Minibinder design against a Pirellulaceae sulfate transporter/antisigma-factor antagonist STAS domain protein

Target sequence: MSNLGSSPVNHSNQNHRDPSIEKGPCSNNGSEQTVTCSTQQLNSLKNARKLSQELVRWMRRQTESQEQSSQSVQTLKLDLGGVDRLSSVGVNELIEINRKARKMGVKLILTEVGEAVQEVFAVTRLERMFHVVNTSPS

Starting binder: MKFEVTFEEDDFYSSIKLKFKGYVAVQYTFKDDDGEPIKVPPLIYKEGKGYKSLLGEPADTKEEFIERAEARIKYFIEND

In silico complex, binder last:
């Protein structure tokens, strides 16, 4: 195998060598992640499925990291502040995300749930399925 | 009419789902934090479309759910 004239293993990547920034300002919630959702993401079947698959991938990576880092519980927060309506597609996908989270030992929390979405949860009797934490501004 | 019926179950969650001509009817049951079984009112929707309808109170048996879901999907097909 002939060499091509340059060192193939040069890893002088600055992102790779900047651990202090990652440890200093962002180390406070290693067991918790927040994902912001939009009405379009949840109420389109295609977009909701993509979101669900992305969240499952994140949860799987978190579970694997937890085993290596001794973290006991991972929390996934879905910020629904940008969600002003929720169709049956969106309800179904939230249920499926919650199911997957529970199966993987991830605690799912829904935050910033507006009135329209809360009403959907009430009429579908989903308020006991989801862990909803809203920070009322006043 | 031939409906596709799917059952899924794990430690915390179960579902029965009927599909036909793009319509889906589903009923979930889950355990809350206290271990109490909670049945969710059945949902119906058409794939690629928004919410169509609820099917009323949760069914007590799989057979009841299937019967109600078939009737409702037939209604939407005939009137959609």
């Amino acid at each position: 195998m002939s060499n091509l004239g340059s060192s193939p293993v040069n890893h002088s990547n600055q992102n790779h060598r900047d651990p202090s920034i990652e440890k200093g300002p962002c180390s406070n919630n290693g067991s918790e992640q927040t994902v912001t959702c939009s009405t379009q993401q949840l109420n389109s079947l295609k977009n909701a499925r993509k979101l669900s698959q992305e969240l499952v991938r994140w949860m799987r990576r978190q579970t694997e990291s937890q085993e290596q880092s001794s973290q006991s519980v991972q929390t996934l927060k879905l910020d629904l502040g940008g969600v002003d309506r929720l169709s049956s597609v969106g309800v179904n996908e939230l249920i499926e995300i919650n199911r997957k989270a529970r199966k993987m030992g991830v605690k799912l929390i829904l935050t910033e749930v507006g009135e329209a979405v809360q009403e959907v949860f009430a009429v579908t009797r989903l308020e006991r399925m989801f862990h909803v934490v809203n920070t009322s501004p006043s | 009419m031939k409906f596709e019926v799917t059952f899924e179950e794990d430690d915390f969650y179960s579902s029965i789902k009927l599909k036909f001509k793009g319509y889906v009817a589903v009923q979930y049951t889950f355990k809350d934090d206290d271990g109490e079984p909670i049945k969710v009112p059945p949902l119906i929707y058409k794939e690629g479309k928004g919410y169509k309808s609820l099917l009323g109170e949760p069914a007590d048996t799989k057979e009841e759910f299937i019967e109600r879901a078939e009737a409702r999907i037939k209604y939407f097909i005939e009137n959609d």

All structures and binding outcomes here are computed predictions, not measurements.

Variant 1. With I44F and E47Q in place, the binder is predicted to match the starting design, which remains the current lead. In the binder's fifth strand, Phe44 makes a backbone hydrogen bond to target Ser88, which Ile44 only grazes. However, loop residue Gln47 nearly loses Glu47's packing on target Leu45, and binder Tyr45 and Tyr51 give up contacts with target Asn92 and Ser88, respectively. Gain and losses may cancel.

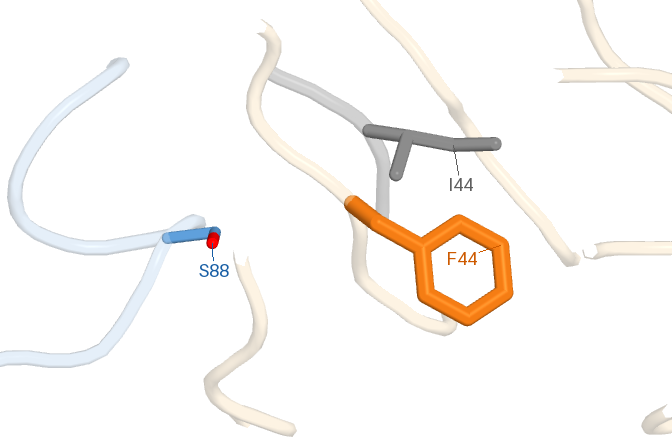
Close-up of I44F beside target Ser88, with the old side chain in gray, the new one in orange and the target in blue. Only one of the repeated predictions is pictured each time, with dashes for its possible hydrogen bonds; the text follows the consensus of the predictions, so the two can differ.

Variant 2. The D10W variant is predicted to bind less tightly than the current lead and is dropped. Asp10, in the binder's first strand, forms a salt bridge with target Arg99. Tryptophan replaces that charge with a bulky ring, which may suit this basic patch poorly, but the modelled complex is too uncertain to show a cause.

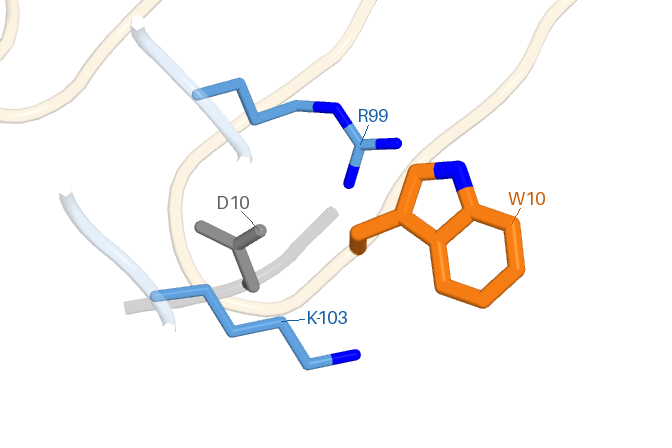
Close-up of D10W with target Arg99 and Lys103.

Variant 3. In simulations of the complex, F30Y is predicted to bind far more favorably than the current lead and takes its place. Phe30, in the binder's third strand, packs against target Arg128 and Met129. Tyrosine keeps that packing and adds hydrogen bonds to the backbone of target Arg125 and Met129. The hydroxyl is the only chemical difference, so it probably anchors an already well-placed ring to this loop. Binder Asp32 and Leu43 also gain packing, on target Arg128 and Asn92 respectively, although binder Tyr51 loses its bond to target Ser88.

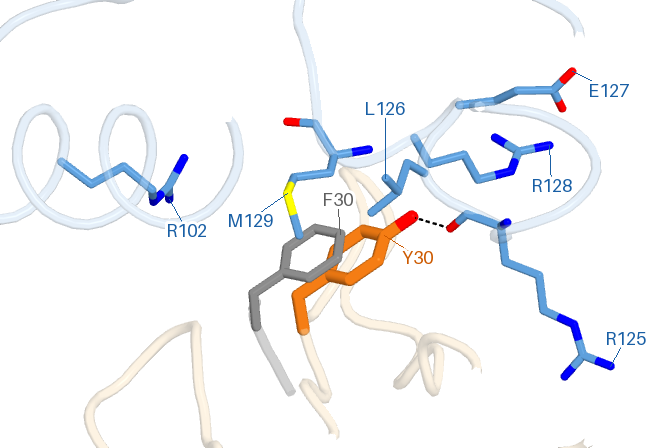
Close-up of F30Y with target Arg102 and the stretch from Arg125 to Met129.

Variant 4. Modelling of E57L with P58E places the pair about level with the current lead, which stays. In this binder loop, Leu57 gives up Glu57's salt bridge to target Arg125, while Glu58 forms one where Pro58 only packs. The arginine seems to accept an acidic partner from either position.

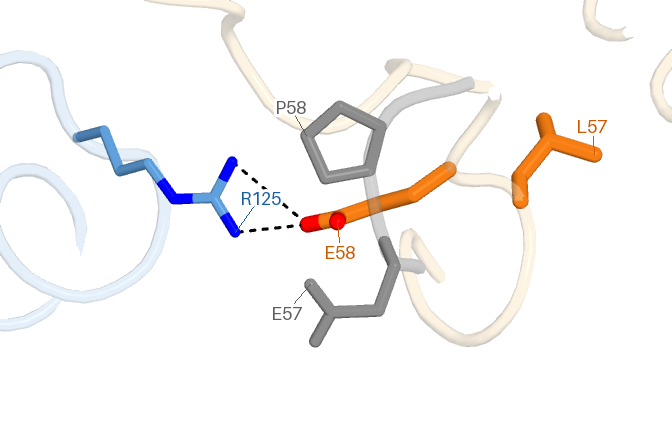
Close-up of P58E and E57L with target Arg125.

Variant 5. With Y30P, D32S and V40A in place, the binder is predicted to underperform the current lead by a wide margin, and the changes are discarded. In the lead, binder Tyr30 grips the target loop, Asp32 pairs with target Arg128, and Val40 packs on target Leu126. All three side chains shrink, and proline can also disrupt a strand. No reliable bound arrangement emerges, and the blame cannot be divided.

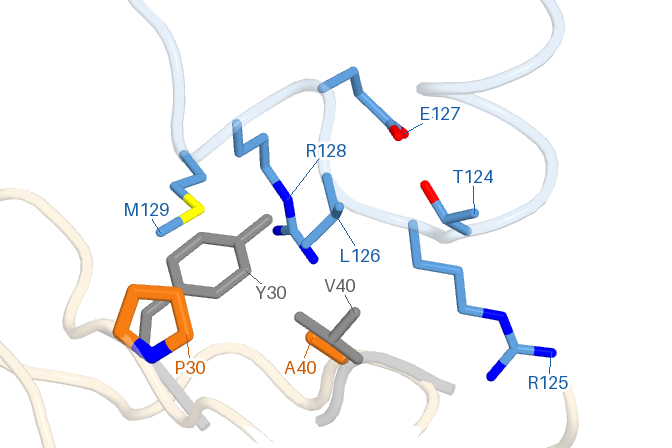
Close-up of Y30P and V40A with target residues Thr124 to Met129.

Variant 6. The variant with Y30K and L55I is expected to bind far less tightly than the current lead and is set aside. The model cannot place it dependably on the target. Binder loop residue Leu55 has no lasting contact to lose, so suspicion falls on Lys30, which removes the ring and hydroxyl and brings positive charge toward target Arg125 and Arg128. That change is not tested alone.

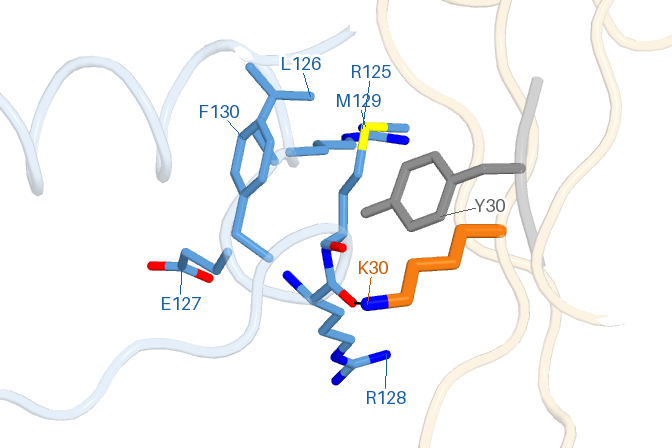
Close-up of Y30K with target residues Arg125 to Phe130.

Variant 7. In simulations, V40M with Y51K is predicted to bind less favorably than the current lead, so neither is kept. Met40 extends Val40's packing on target Leu126 to Ile95 and Thr124. Lys51, in another binder loop, only brushes target Ser88, much as Tyr51 brushes Ser87 and Val89. The contacts do not explain the decline, and wider packing evidently does not guarantee a better prediction.

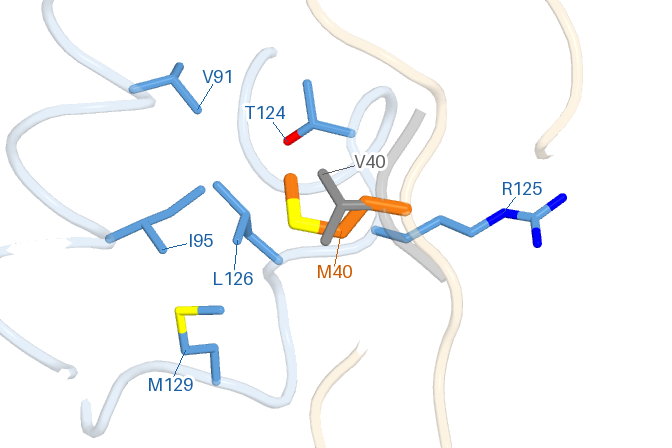
Close-up of V40M with target residues including Ile95, Thr124 and Leu126.

Variant 8. Modelling of D10E, Y28H and L43T places the trio below the current lead, which stands. The longer Glu10 forms salt bridges with target Arg99 and Lys103, which Asp10 now hardly reaches. In the third strand, His28 keeps Tyr28's hydrogen bond to target Asn92 and packing on Ile95, but loses hold of Glu96. Thr43 trades Leu43's packing on target Val91 and Asn92 for packing on Ser88 and a hydrogen bond to Asn92. Binder Tyr30 also loses its bond to the target's Arg125 backbone, though it gains one to Asn98. The new polar contacts may not repay the poorer fit along the target helix.

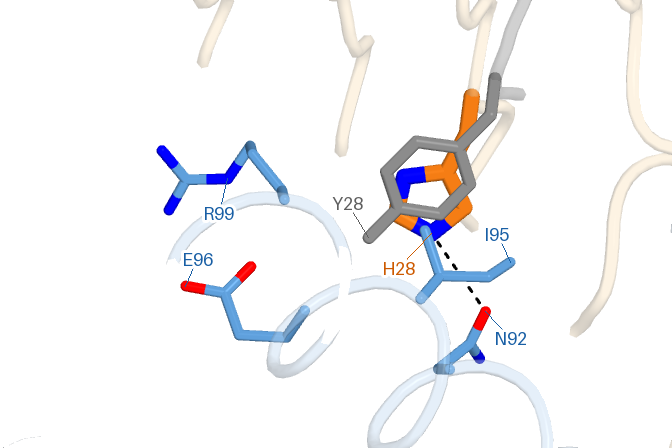
Close-up of Y28H with target Asn92, Ile95, Glu96 and Arg99.

Variant 9. With P37L and S53P in place, the binder is predicted to outbind the current lead, and both changes are carried forward. Position 37, in the fourth strand, has no persistent target contact either way, and loop position 53 still only skims target Ser88. The gains lie elsewhere: binder Asp34 pairs with target Arg128, binder Ile38 packs on target Arg125, and the backbones of binder Tyr51 and target Ser88 hydrogen-bond. Moving a proline may reshape the backbone enough to position these neighbors.

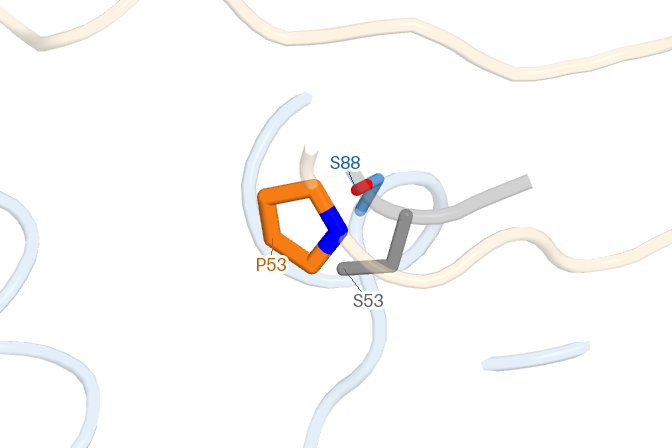
Close-up of S53P with target Ser88.

Variant 10. The variant with D34N and K46E is predicted to bind less tightly than the current lead and is not retained. Neutral Asn34 loses the salt bridge from this binder loop to target Arg128, although binder Glu36 picks one up. Position 46, in the fifth strand, stays clear of the target, yet the backbone bond between binder Tyr51 and target Ser88 disappears. Either loss could contribute.

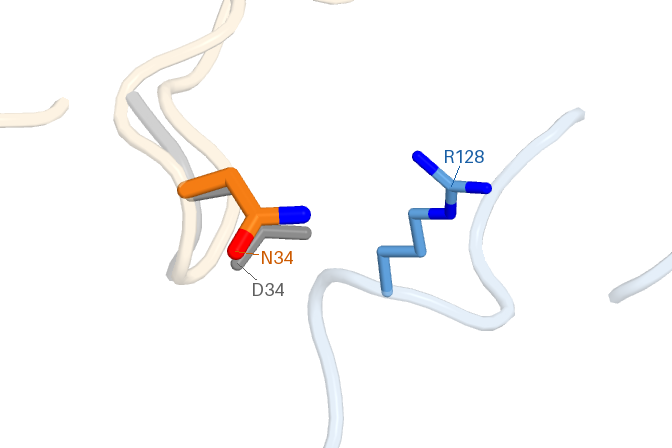
Close-up of D34N with target Arg128.

Variant 11. In simulations, Y30F with P53S is computed to bind far less favorably than the current lead, which keeps both its residues. Phe30 still packs on target Arg128 and Met129 but cannot hydrogen-bond to the Arg125 backbone. Ser53, like Pro53, hardly meets target Ser88, and binder Tyr51 loses its backbone bond there. A new salt bridge from binder Asp33 to target Arg102 does not compensate. Given variant 3, the missing hydroxyl is probably a major cause, though Ser53 may share the cost.

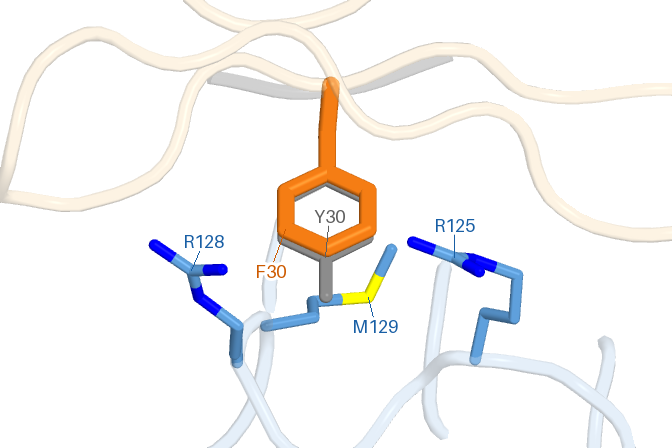
Close-up of Y30F with target Arg125, Arg128 and Met129, with the old binder laid onto the new pose.

Variant 12. Modelling of Y13M with K52T places the pair above the current lead, and this variant becomes the new lead. In the second strand, Met13 gives up Tyr13's hydrogen bond to target Asn98 and packing on Arg102. It keeps Arg99 and Met129, reaches Ile95, and adds a backbone hydrogen bond with Arg99. Loop residue Thr52 makes a backbone hydrogen bond with target Ser88, which Lys52 scarcely contacts. Flexible methionine may fit the hydrophobic patch better, but either change could supply the gain.

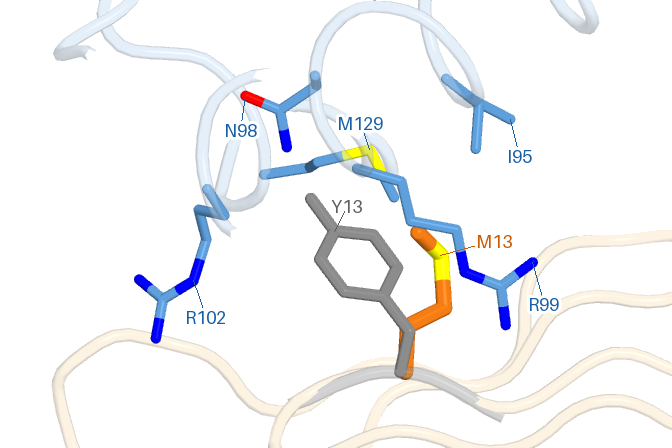
Close-up of Y13M with target Ile95, Asn98, Arg99, Arg102 and Met129.

Variant 13. With E9Q in place, the binder is expected to match the current lead, and Glu9 stays. Both side chains at this first-strand position make only glancing contact with target Arg99, so the charge probably matters little.

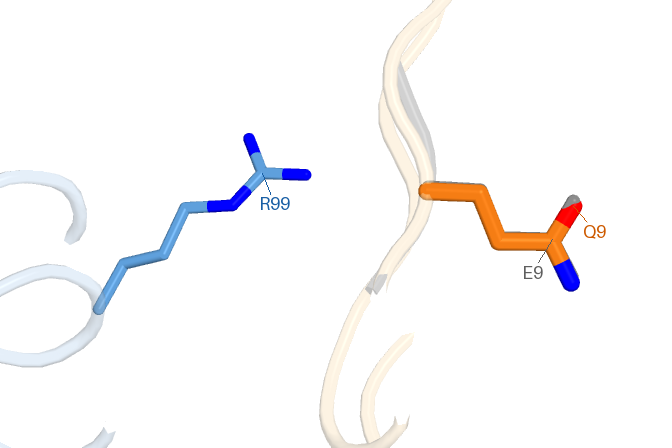
Close-up of E9Q with target Arg99.

Variant 14. The variant with F12Y, L54I and F76L is predicted to bind more tightly than the current lead and replaces it. Loop residue Tyr12 keeps Phe12's packing on target Arg102 but not on Arg99, and binder Met13 loses its backbone bond to that arginine. In another loop, Ile54 packs on target Val123, whereas Leu54 only grazes Ser88. Position 76, in the binder's helix, remains away from the target. The new hydrophobic contact is a plausible source of the gain, though no change is isolated.

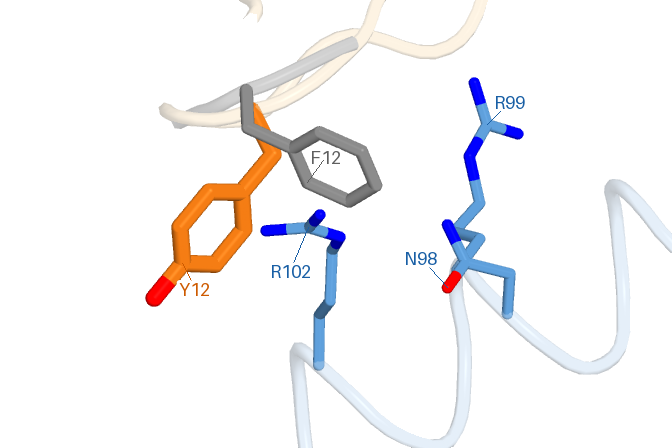
Close-up of F12Y with target Asn98, Arg99 and Arg102.

Variant 15. In simulations, V26I with L43M is predicted to bind less favorably than the current lead and is dropped. Third-strand position 26 stays at the fringe of target Asn92. Met43 keeps Leu43's packing on target Val91 but shifts from Asn92 to Ser88. Binder Tyr28 loses packing on Asn92, and binder Ile44 and Tyr51 lose their backbone bonds to Ser88. Branched leucine may seat this edge better, which also fits variant 8, although neither tests position 43 alone.

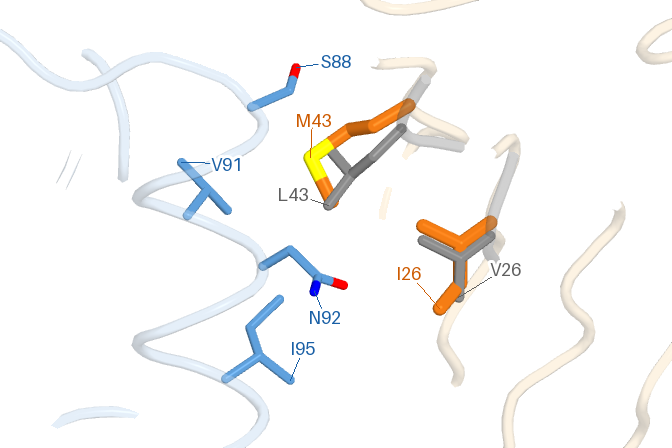
Close-up of L43M and V26I with target Ser88, Val91, Asn92 and Ile95.

Variant 16. Modelling of Y51F places it about level with the current lead, so Tyr51 stays. Phe51 preserves the backbone hydrogen bonding to target Ser88, with small shifts elsewhere. Unlike the hydroxyl of binder Tyr30, this one appears dispensable, presumably because the contact runs through the main chain.

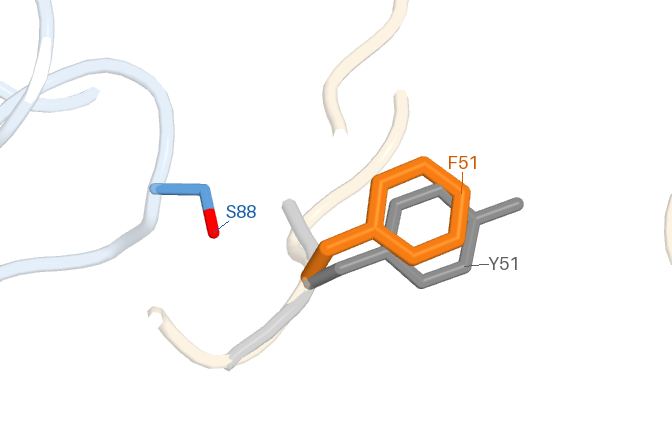
Close-up of Y51F with target Ser88.

The best design overall is variant 14, which carries F12Y, Y13M, F30Y, P37L, K52T, S53P, L54I and F76L. Its interface is confidently modelled, and it is predicted to bind far better than the starting design.

Final binder: MKFEVTFEEDDYMSSIKLKFKGYVAVQYTYKDDDGELIKVPPLIYKEGKGYTPILGEPADTKEEFIERAEARIKYLIEND

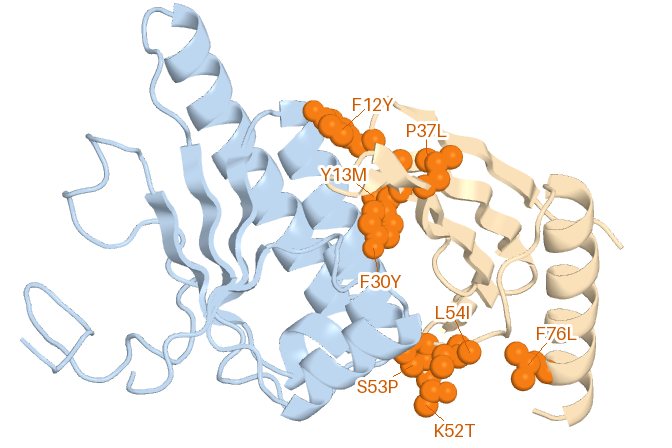
The whole final complex, with the target in pale blue, the binder in pale orange and the side chains that differ from the start as orange spheres.

The predictions most clearly favor tyrosine at binder position 30, with its ring on target Arg128 and Met129 and its hydroxyl reaching the loop backbone. Along the target helix, they favor binder Tyr28 against Asn92, Ile95 and Glu96, leucine at 43 against Val91 and Asn92, and methionine at 13 against Ile95, Arg99 and Met129. Binder Val40 and Ile54 cover target Leu126 and Val123 with branched hydrophobic side chains, while acidic Glu8 and Asp32 pair with target Arg99 and Arg128. Target Ser88 takes backbone hydrogen bonds from binder positions 44, 51 and 52, so loop shape probably matters there. Most of these preferences rest on combined changes or retained contacts and are less certain than the one for Tyr30.

The predictions disfavor tryptophan at binder position 10 and combinations that replace Tyr30, Tyr28 or Leu43, or neutralize Asp34. They tolerate removing the charge at 9, removing the hydroxyl at 51, and moving the acid from 57 to 58, but show no clear benefit from any of these.